# A two-helix minibinder against sigma-70

An arginine sat in the middle of this site, within reach of both binder helices, with a hydrophobic patch to one side and more arginines around it. It belonged to the target, RNA polymerase subunit sigma-70 from Planctomycetia.

Target sequence: MDDETLIESALKGNSAAFGDLVRKYQDRLYNTMVHLTGSSEDARDVVQDTFVKAFVKLESFRRTCAFYTWLYRIAFNTAMSRQRRRRPTESIDAGQDCGHDPPDPGLAPGDRLEREELAEQVRAALETLSDEHRTALVLRDIDGCDYAAIAEILDLPLTTVRSRIHRARLQLRDQLKRVLQPGST

Starting 68-residue binder: NEDDEAIIEALEEKLDELDRIAEIFFERILDGEGDDDDEELADAYIDYYSSGEDIYEEYEELLEKLNQ

Structure prediction before any mutation:
Amino acid sequence: MDDETLIESALKGNSAAFGDLVRKYQDRLYNTMVHLTGSSEDARDVVQDTFVKAFVKLESFRRTCAFYTWLYRIAFNTAMSRQRRRRPTESIDAGQDCGHDPPDPGLAPGDRLEREELAEQVRAALETLSDEHRTALVLRDIDGCDYAAIAEILDLPLTTVRSRIHRARLQLRDQLKRVLQPGST
Amino acid sequence: NEDDEAIIEALEEKLDELDRIAEIFFERILDGEGDDDDEELADAYIDYYSSGEDIYEEYEELLEKLNQ
Repeated sequence: MDDETLIESALKGNSAAFGDLVRKYQDRLYNTMVHLTGSSEDARDVVQDTFVKAFVKLESFRRTCAFYTWLYRIAFNTAMSRQRRRRPTESIDAGQDCGHDPPDPGLAPGDRLEREELAEQVRAALETLSDEHRTALVLRDIDGCDYAAIAEILDLPLTTVRSRIHRARLQLRDQLKRVLQPGST
Repeated sequence: NEDDEAIIEALEEKLDELDRIAEIFFERILDGEGDDDDEELADAYIDYYSSGEDIYEEYEELLEKLNQ
């Protein structure tokens, strides 16, 4: 059943139709939010908050864009709002935490272990990007949104989206080069 | 103007190649199917984006020129 039909049914009071919209999009949205926030716990909370907000605001959805574009806009704003509330206190307390020591400075090299280590290094590199560069890159390269949808999600001109994605890819390249090719600085 | 459209098309082909490399890279590394030569894929990502820094600026300038 397409989104338009589900939305109309949900607006008429059929909560099961909104549940179908949740089931349709929740896994894709969760994956995007994991990479955007760097935390599966935060991503889960953002996804829950997003669908609650989408349910409350469904009457105001103008249908001038795809439903997922509107949903992702809510999710992005939710994620940014939550990060803002956490960031100032966490920055000061980092020294008191004494660093969560990585329990393993590096696992013994095995073929399987090296591939999982690569994925972890890529995820860590994503976390080093600025919020705006990481968001643009995640939406484009991990979620697969086209540039026009990203521009609408982020409320940016299309040319800004294109340049931000390009710069984010360059920044990721620099981080990957530092971590994966340490002898070729 | 006639050369500009040919140049834009060639630049779009290069940009599509860069997008494809990024998509393959993230699909293989992050979406769970890490395989034998993920290191080679990371090297390709690094090499392609080192060589592609100027392409986007040239494309953007030509698009603006052509649209106005």

All structures here, and all gains and losses in binding, were computed rather than measured.

That arginine, the target's Arg169, began in a salt bridge with the binder's Asp19 and a hydrogen bond with its Tyr49. The binder's first helix laid Phe25, Phe26, Ile29 and Leu30 around target Val122, while its second brought Tyr45, Ile46 and Glu53 against target Arg173. Below, residues numbered above 100 are the target's, and the rest are the binder's.

## The start of the second helix

Step 1 changed glutamate 23 to methionine and aspartate 38 to proline, and predicted binding improved greatly. Glu23 had only grazed Arg140, whereas Met23 rested against Arg140 and Asp141. Pro38 kept the aspartate's contact with Arg115 and exchanged Leu118 for Leu113 and Glu114, while neighbouring Glu39 gained a hydrogen bond to the Leu113 backbone. Proline often suits a helix's first turn, and methionine removed a negative charge near Asp141, so either could have helped. Both were carried forward in the new running best.

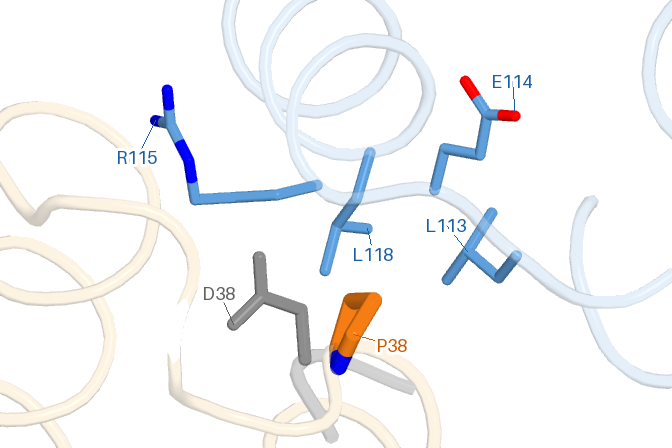
Aspartate 38 to proline, with the old side chain in gray, the new in orange, and target Leu113, Glu114, Arg115 and Leu118 in blue. Each close-up shows one of several predicted models, with close polar atoms joined by dashes; the description keeps to bonds found in a majority of the models.

With isoleucine 29 to tryptophan, aspartate 37 to tryptophan and isoleucine 46 to glutamate in step 2, the binder's predicted hold loosened sharply. Ile29 had lain against Leu118 and Ala119, Asp37 had paired with Arg112, and Ile46 had touched Arg173, Leu176 and Lys177. The variant could not be placed reliably on the target, so crowding and misplaced charge were only guesses at the cause.

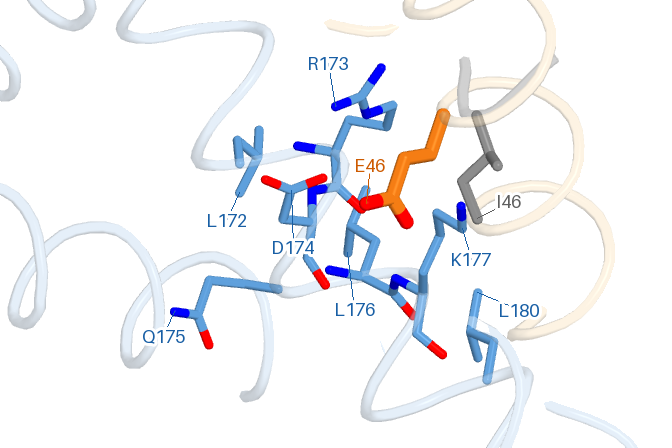
Isoleucine 46 to glutamate, with the variant laid onto the earlier pose near target Arg173, Leu176 and Lys177.

## The hydrophobic patch around Val122

As for step 3, methionine 23, phenylalanine 26 and tyrosine 56 each went to tryptophan, and the variant was predicted to bind more loosely. Trp26 kept the phenylalanine's partners (Val122, Leu137, Asp141, Ile142 and Leu172) and added Leu126. Trp23, however, only skimmed the surface, and Trp56 lost the tyrosine's hydrogen bond to the Thr159 backbone. Those losses may have outweighed the extra packing.

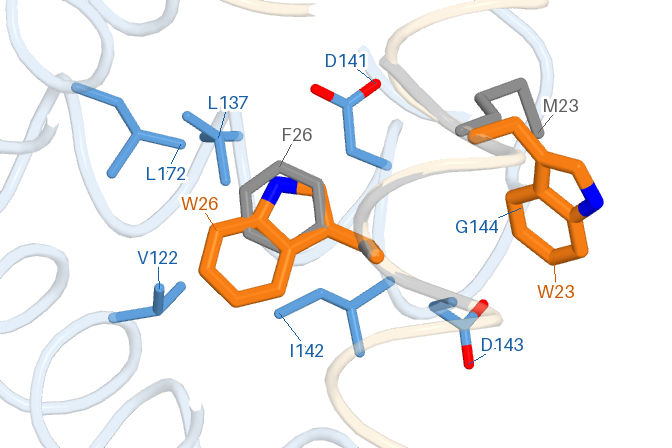
Phenylalanine 26 and methionine 23 to tryptophan, near target Val122, Leu137, Asp141 and Ile142.

Step 4 took phenylalanine 26 to glutamate, leucine 30 to arginine and tyrosine 49 to arginine, and the prediction was, in short, much worse. Glu26 found no lasting partner, Arg30 gave up the leucine's close fit against Ala119 and Ile142, and Arg49 held only Arg173, where tyrosine had also reached His166, Arg169 and Leu170. The binder shifted, plausibly because charged side chains suited the greasy patch poorly.

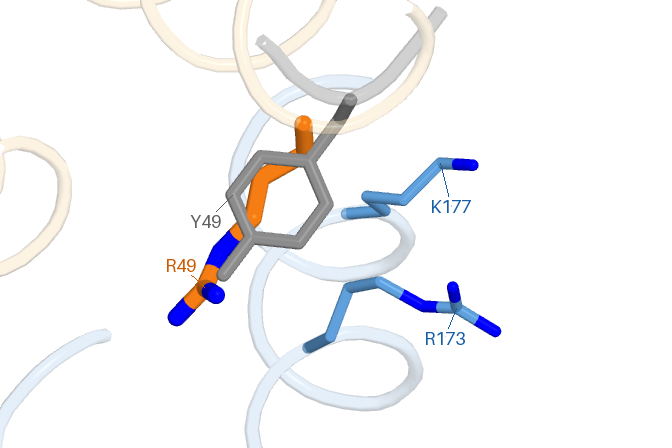
Tyrosine 49 to arginine beside target Arg173 and Lys177, with the old binder laid onto the new pose.

## Around Arg173

Step 5 modelled leucine 18 to phenylalanine and serine 50 to asparagine, which appeared to impair binding. Phe18 brushed Arg169 from a previously unengaged position, and Asn50 turned the serine's faint contacts with Arg173 and Lys177 into hydrogen bonds. The cost may have lain nearby, where Arg169 lost its packing with Tyr45 and its hydrogen bond with Tyr49.

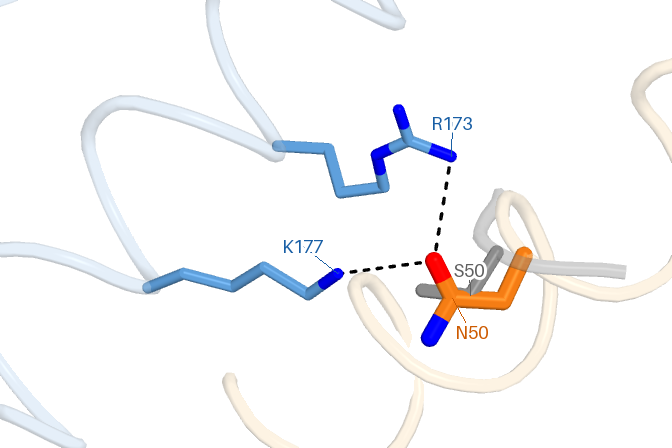
Serine 50 to asparagine, with target Arg173 and Lys177.

Between the running best and the step 6 variant, carrying glycine 32 to glutamate and glutamate 53 to leucine, the better predicted binder was the running best. Leu53 still touched Leu170 but could not replace the salt bridge to Arg173, and Glu32 lost the glycine's backbone hydrogen bond to Arg115. Either polar loss could have been responsible.

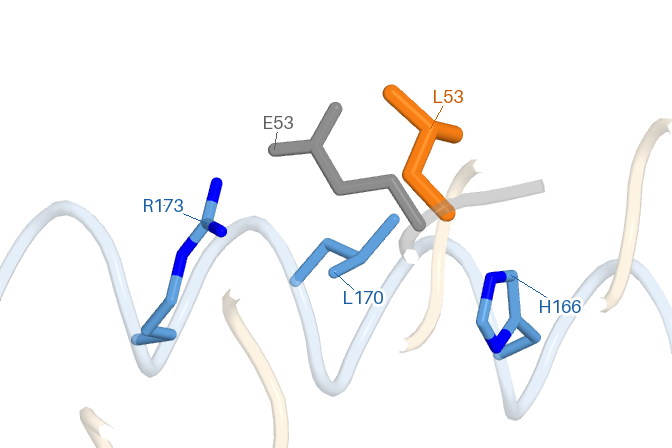
Glutamate 53 to leucine, with target His166, Leu170 and Arg173.

## The first helix and the turn beyond it

Step 7 combined phenylalanine 25 to glutamine, glutamate 33 to aspartate and glycine 52 to methionine, and computed binding worsened. Phe25 had spanned Leu118, Val122 and Leu176, but neither Gln25 nor Met52 settled against the target. Asp33 gained a backbone hydrogen bond to Arg115, probably too little to repay the lost aromatic packing.

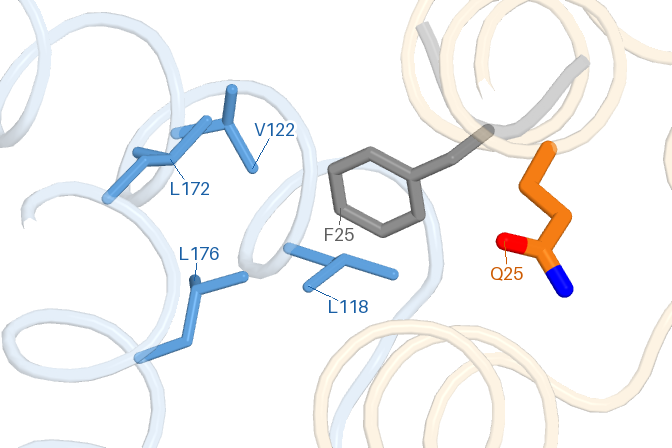
Phenylalanine 25 to glutamine, with target Leu118, Val122, Leu172 and Leu176.

With aspartate 19 to serine, glutamate 39 to leucine and tyrosine 56 to valine in step 8, the modelled grip loosened. Ser19 hydrogen-bonded to Tyr147 and Arg169 but lacked the aspartate's salt bridges to Arg140 and Arg169. Leu39 gave up the Arg112 salt bridge and the bond to the Leu113 backbone, while Val56 kept His166 and traded its other partners for Arg167. Removing acids that faced arginines seemed the likeliest cost.

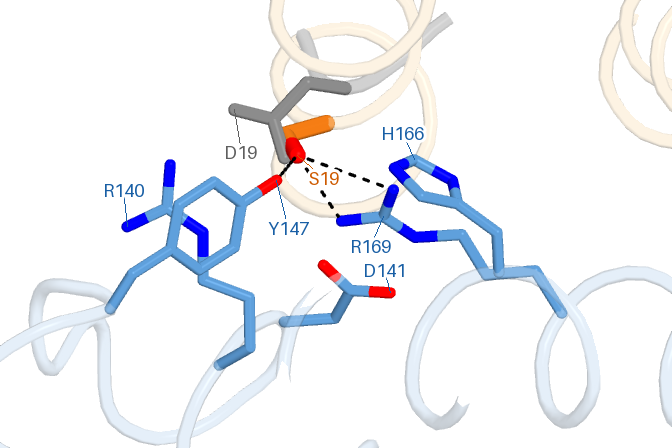
Aspartate 19 to serine, with target Arg140, Asp141, Tyr147 and Arg169.

For step 9, phenylalanine 25 to leucine, glutamate 39 to arginine and glutamate 53 to tyrosine, the prediction was far looser binding. Leu25, although hydrophobic, did not maintain the ring's contacts. Arg39 left Arg112, as like charges might, and bonded to the Leu180 backbone instead. Tyr53 kept Leu170 but lost the pairing with Arg173.

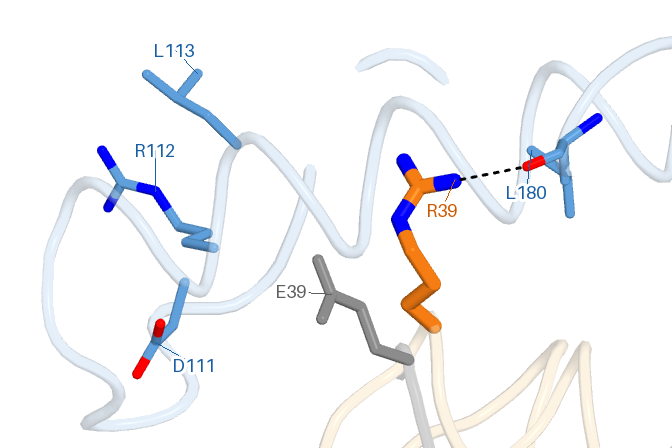
Glutamate 39 to arginine, with target Asp111, Arg112, Leu113 and Leu180.

Step 10, phenylalanine 26 to valine with glycine 34 to tryptophan, could be summed up as much worse in the prediction. Of the phenylalanine's partners, Val26 kept only Asp141, suggesting it was too short to reach the hydrophobic ones. Trp34 merely swapped a glancing contact with Arg115 for one with Ala119.

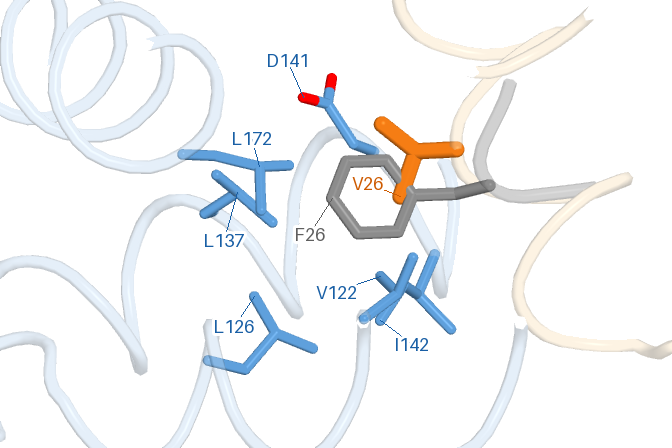
Phenylalanine 26 to valine, with target Val122, Leu137, Asp141, Ile142 and Leu172.

## The middle of the second helix

Step 11 modelled glycine 34 to aspartate and isoleucine 46 to threonine, which appeared to weaken binding. Asp34 made a salt bridge to Arg115 but also came close to the like-charged Glu116. The smaller, more polar Thr46 let go of Arg173, Leu176 and Lys177. The whole binder shifted too, making the blame hard to divide.

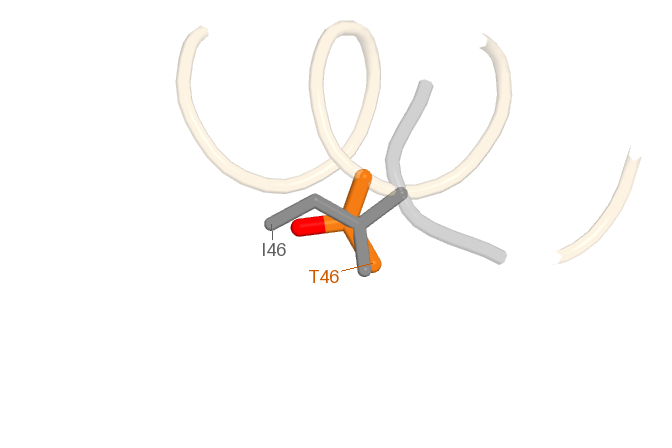
Isoleucine 46 to threonine, with the old binder laid onto the new pose and no target residue near enough to draw.

Step 12 set tyrosine 45 to leucine and glutamate 53 to proline against the running best, and the running best was predicted to bind far better. Tyr45 had bonded to the Arg169 backbone and nestled among Arg169, Leu172, Arg173 and Leu176, whereas leucine scarcely reached Leu176. Pro53 touched His166 and Leu170 but lost the Arg173 salt bridge, and in mid-helix it may also have strained the backbone.

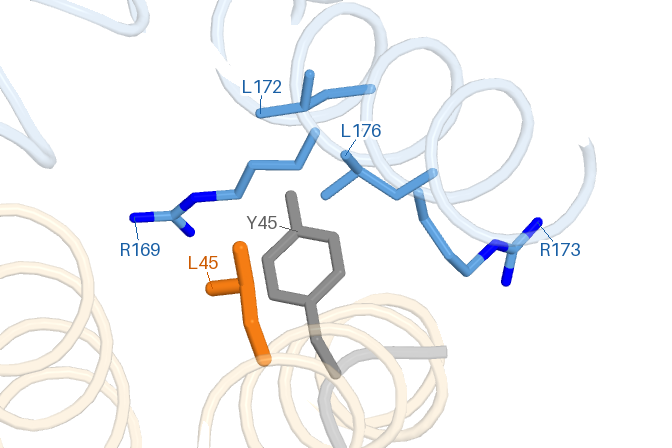
Tyrosine 45 to leucine, with target Arg169, Leu172, Arg173 and Leu176.

Step 13 brought alanine 42 to valine, tyrosine 45 to glutamate and isoleucine 46 to valine, and predicted binding worsened greatly. Val42 firmed up the alanine's faint contact with Leu180, but Glu45 only grazed that residue and Val46 had no stable partner. Stripping the packing from Arg173 and Leu176 probably dominated.

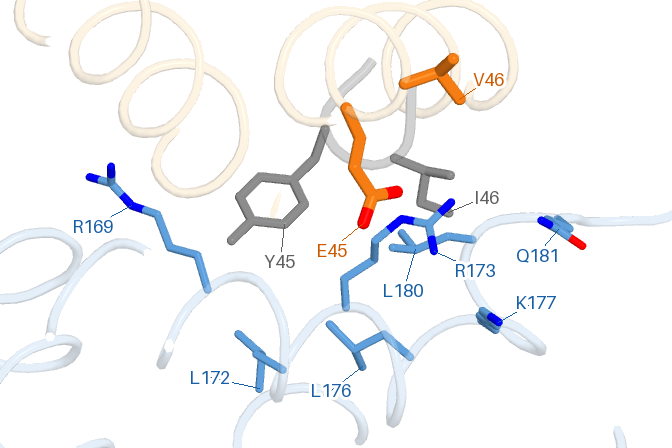
Tyrosine 45 to glutamate and isoleucine 46 to valine, with target Arg169, Arg173, Leu176 and Leu180.

## The flanks at Leu180 and His166

With alanine 42 to isoleucine, serine 50 to tryptophan and tyrosine 56 to histidine in step 14, the computed hold slackened greatly. Ile42 leaned on Leu118 and Leu180, and Trp50 on Arg173, where the old residues had made only passing contact. His56 kept His166 but lost Thr159, Arg162 and Ser163. These mixed changes did not readily explain so large a drop.

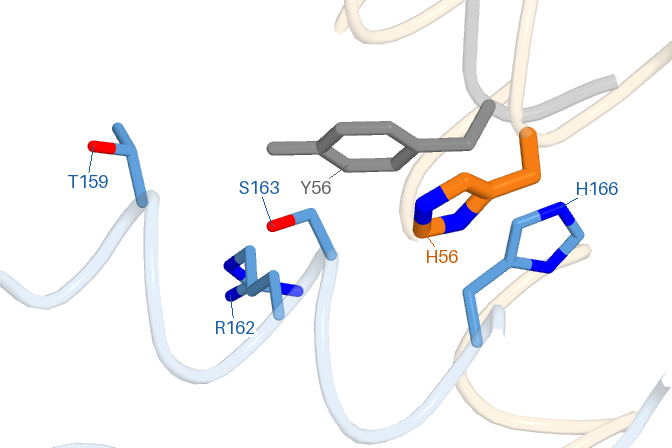
Tyrosine 56 to histidine, with target Thr159, Arg162, Ser163 and His166.

As for step 15, alanine 42 to leucine, tyrosine 49 to glutamine and tyrosine 56 to leucine, the variant was predicted to bind more tightly. Leu42 reached Leu118, Leu176, Val179 and Leu180, apparently filling hydrophobic space that alanine had left open. Gln49 still lay along Arg169 and Arg173, without the tyrosine's hydrogen bonds. Leu56 sat against Ser163, His166 and Arg167 and left Arg162, which picked up Leu15 and a salt bridge with Glu12. Leu42 offered an attractive explanation, but no variant isolated it. All three mutations passed into the new running best.

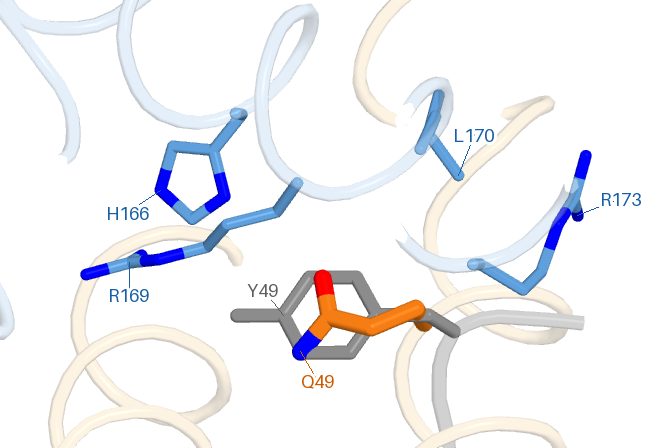
Tyrosine 49 to glutamine, with target His166, Arg169, Leu170 and Arg173.

Step 16 took glutamate 12 to glutamine, leucine 42 to phenylalanine and glutamate 60 to histidine, and the prediction was, in a word, worse. Gln12 and His60 gave up salt bridges to Arg162 and Arg167, respectively. Phe42 kept most of the leucine's partners but exchanged Val179 for Gln181. The lost charges, a poorer fit of the ring, or both could have been the cause.

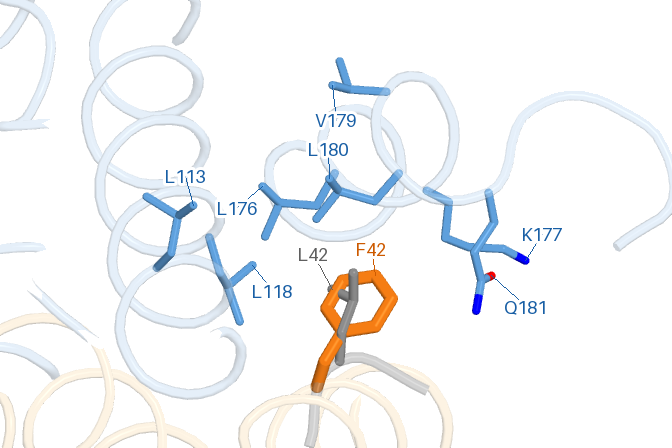
Leucine 42 to phenylalanine, with target Leu118, Leu176, Val179, Leu180 and Gln181.

## The interface as a whole

The best design overall came from step 15 and was predicted to bind far better than the start. It carried Met23 and Pro38 from step 1, together with Leu42, Gln49 and Leu56.

Final sequence: NEDDEAIIEALEEKLDELDRIAMIFFERILDGEGDDDPEELLDAYIDYQSSGEDILEEYEELLEKLNQ

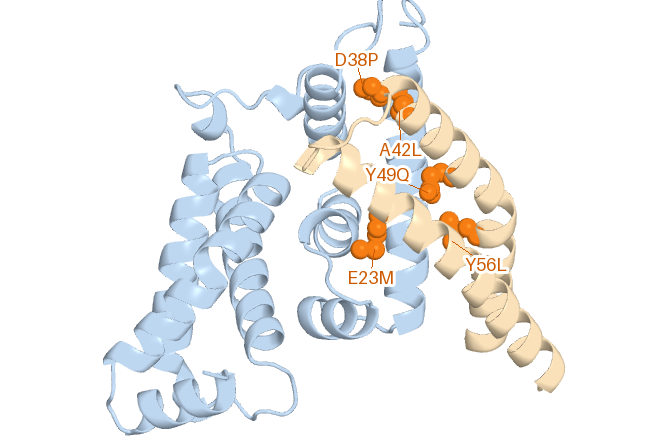
The final complex, with the target in pale blue, the binder in pale orange and the side chains that differ from the start as orange spheres.

Because mutations always came in groups, the preferences at single positions remained inferences. The predictions favored a hydrophobic core, with aromatic rings at binder positions 25, 26 and 45 and large aliphatic side chains at 29, 30, 42 and 46, covering the target around Leu118, Val122 and Leu176. Around that core they favored acids at 12, 19, 39, 53 and 60, each facing target arginine. Methionine at 23 and proline at 38 were favored together, and positions 49 and 56 did not need tyrosine, since glutamine and leucine served alongside Leu42.

The predictions went against designs that shrank the core aromatics, put polar or charged side chains in the core, removed the paired acids or placed proline in mid-helix. Bulk alone was no remedy, as every variant with a new tryptophan fared worse. They favored side chains sized to the hydrophobic patch, with negative charge kept beside the target's arginines.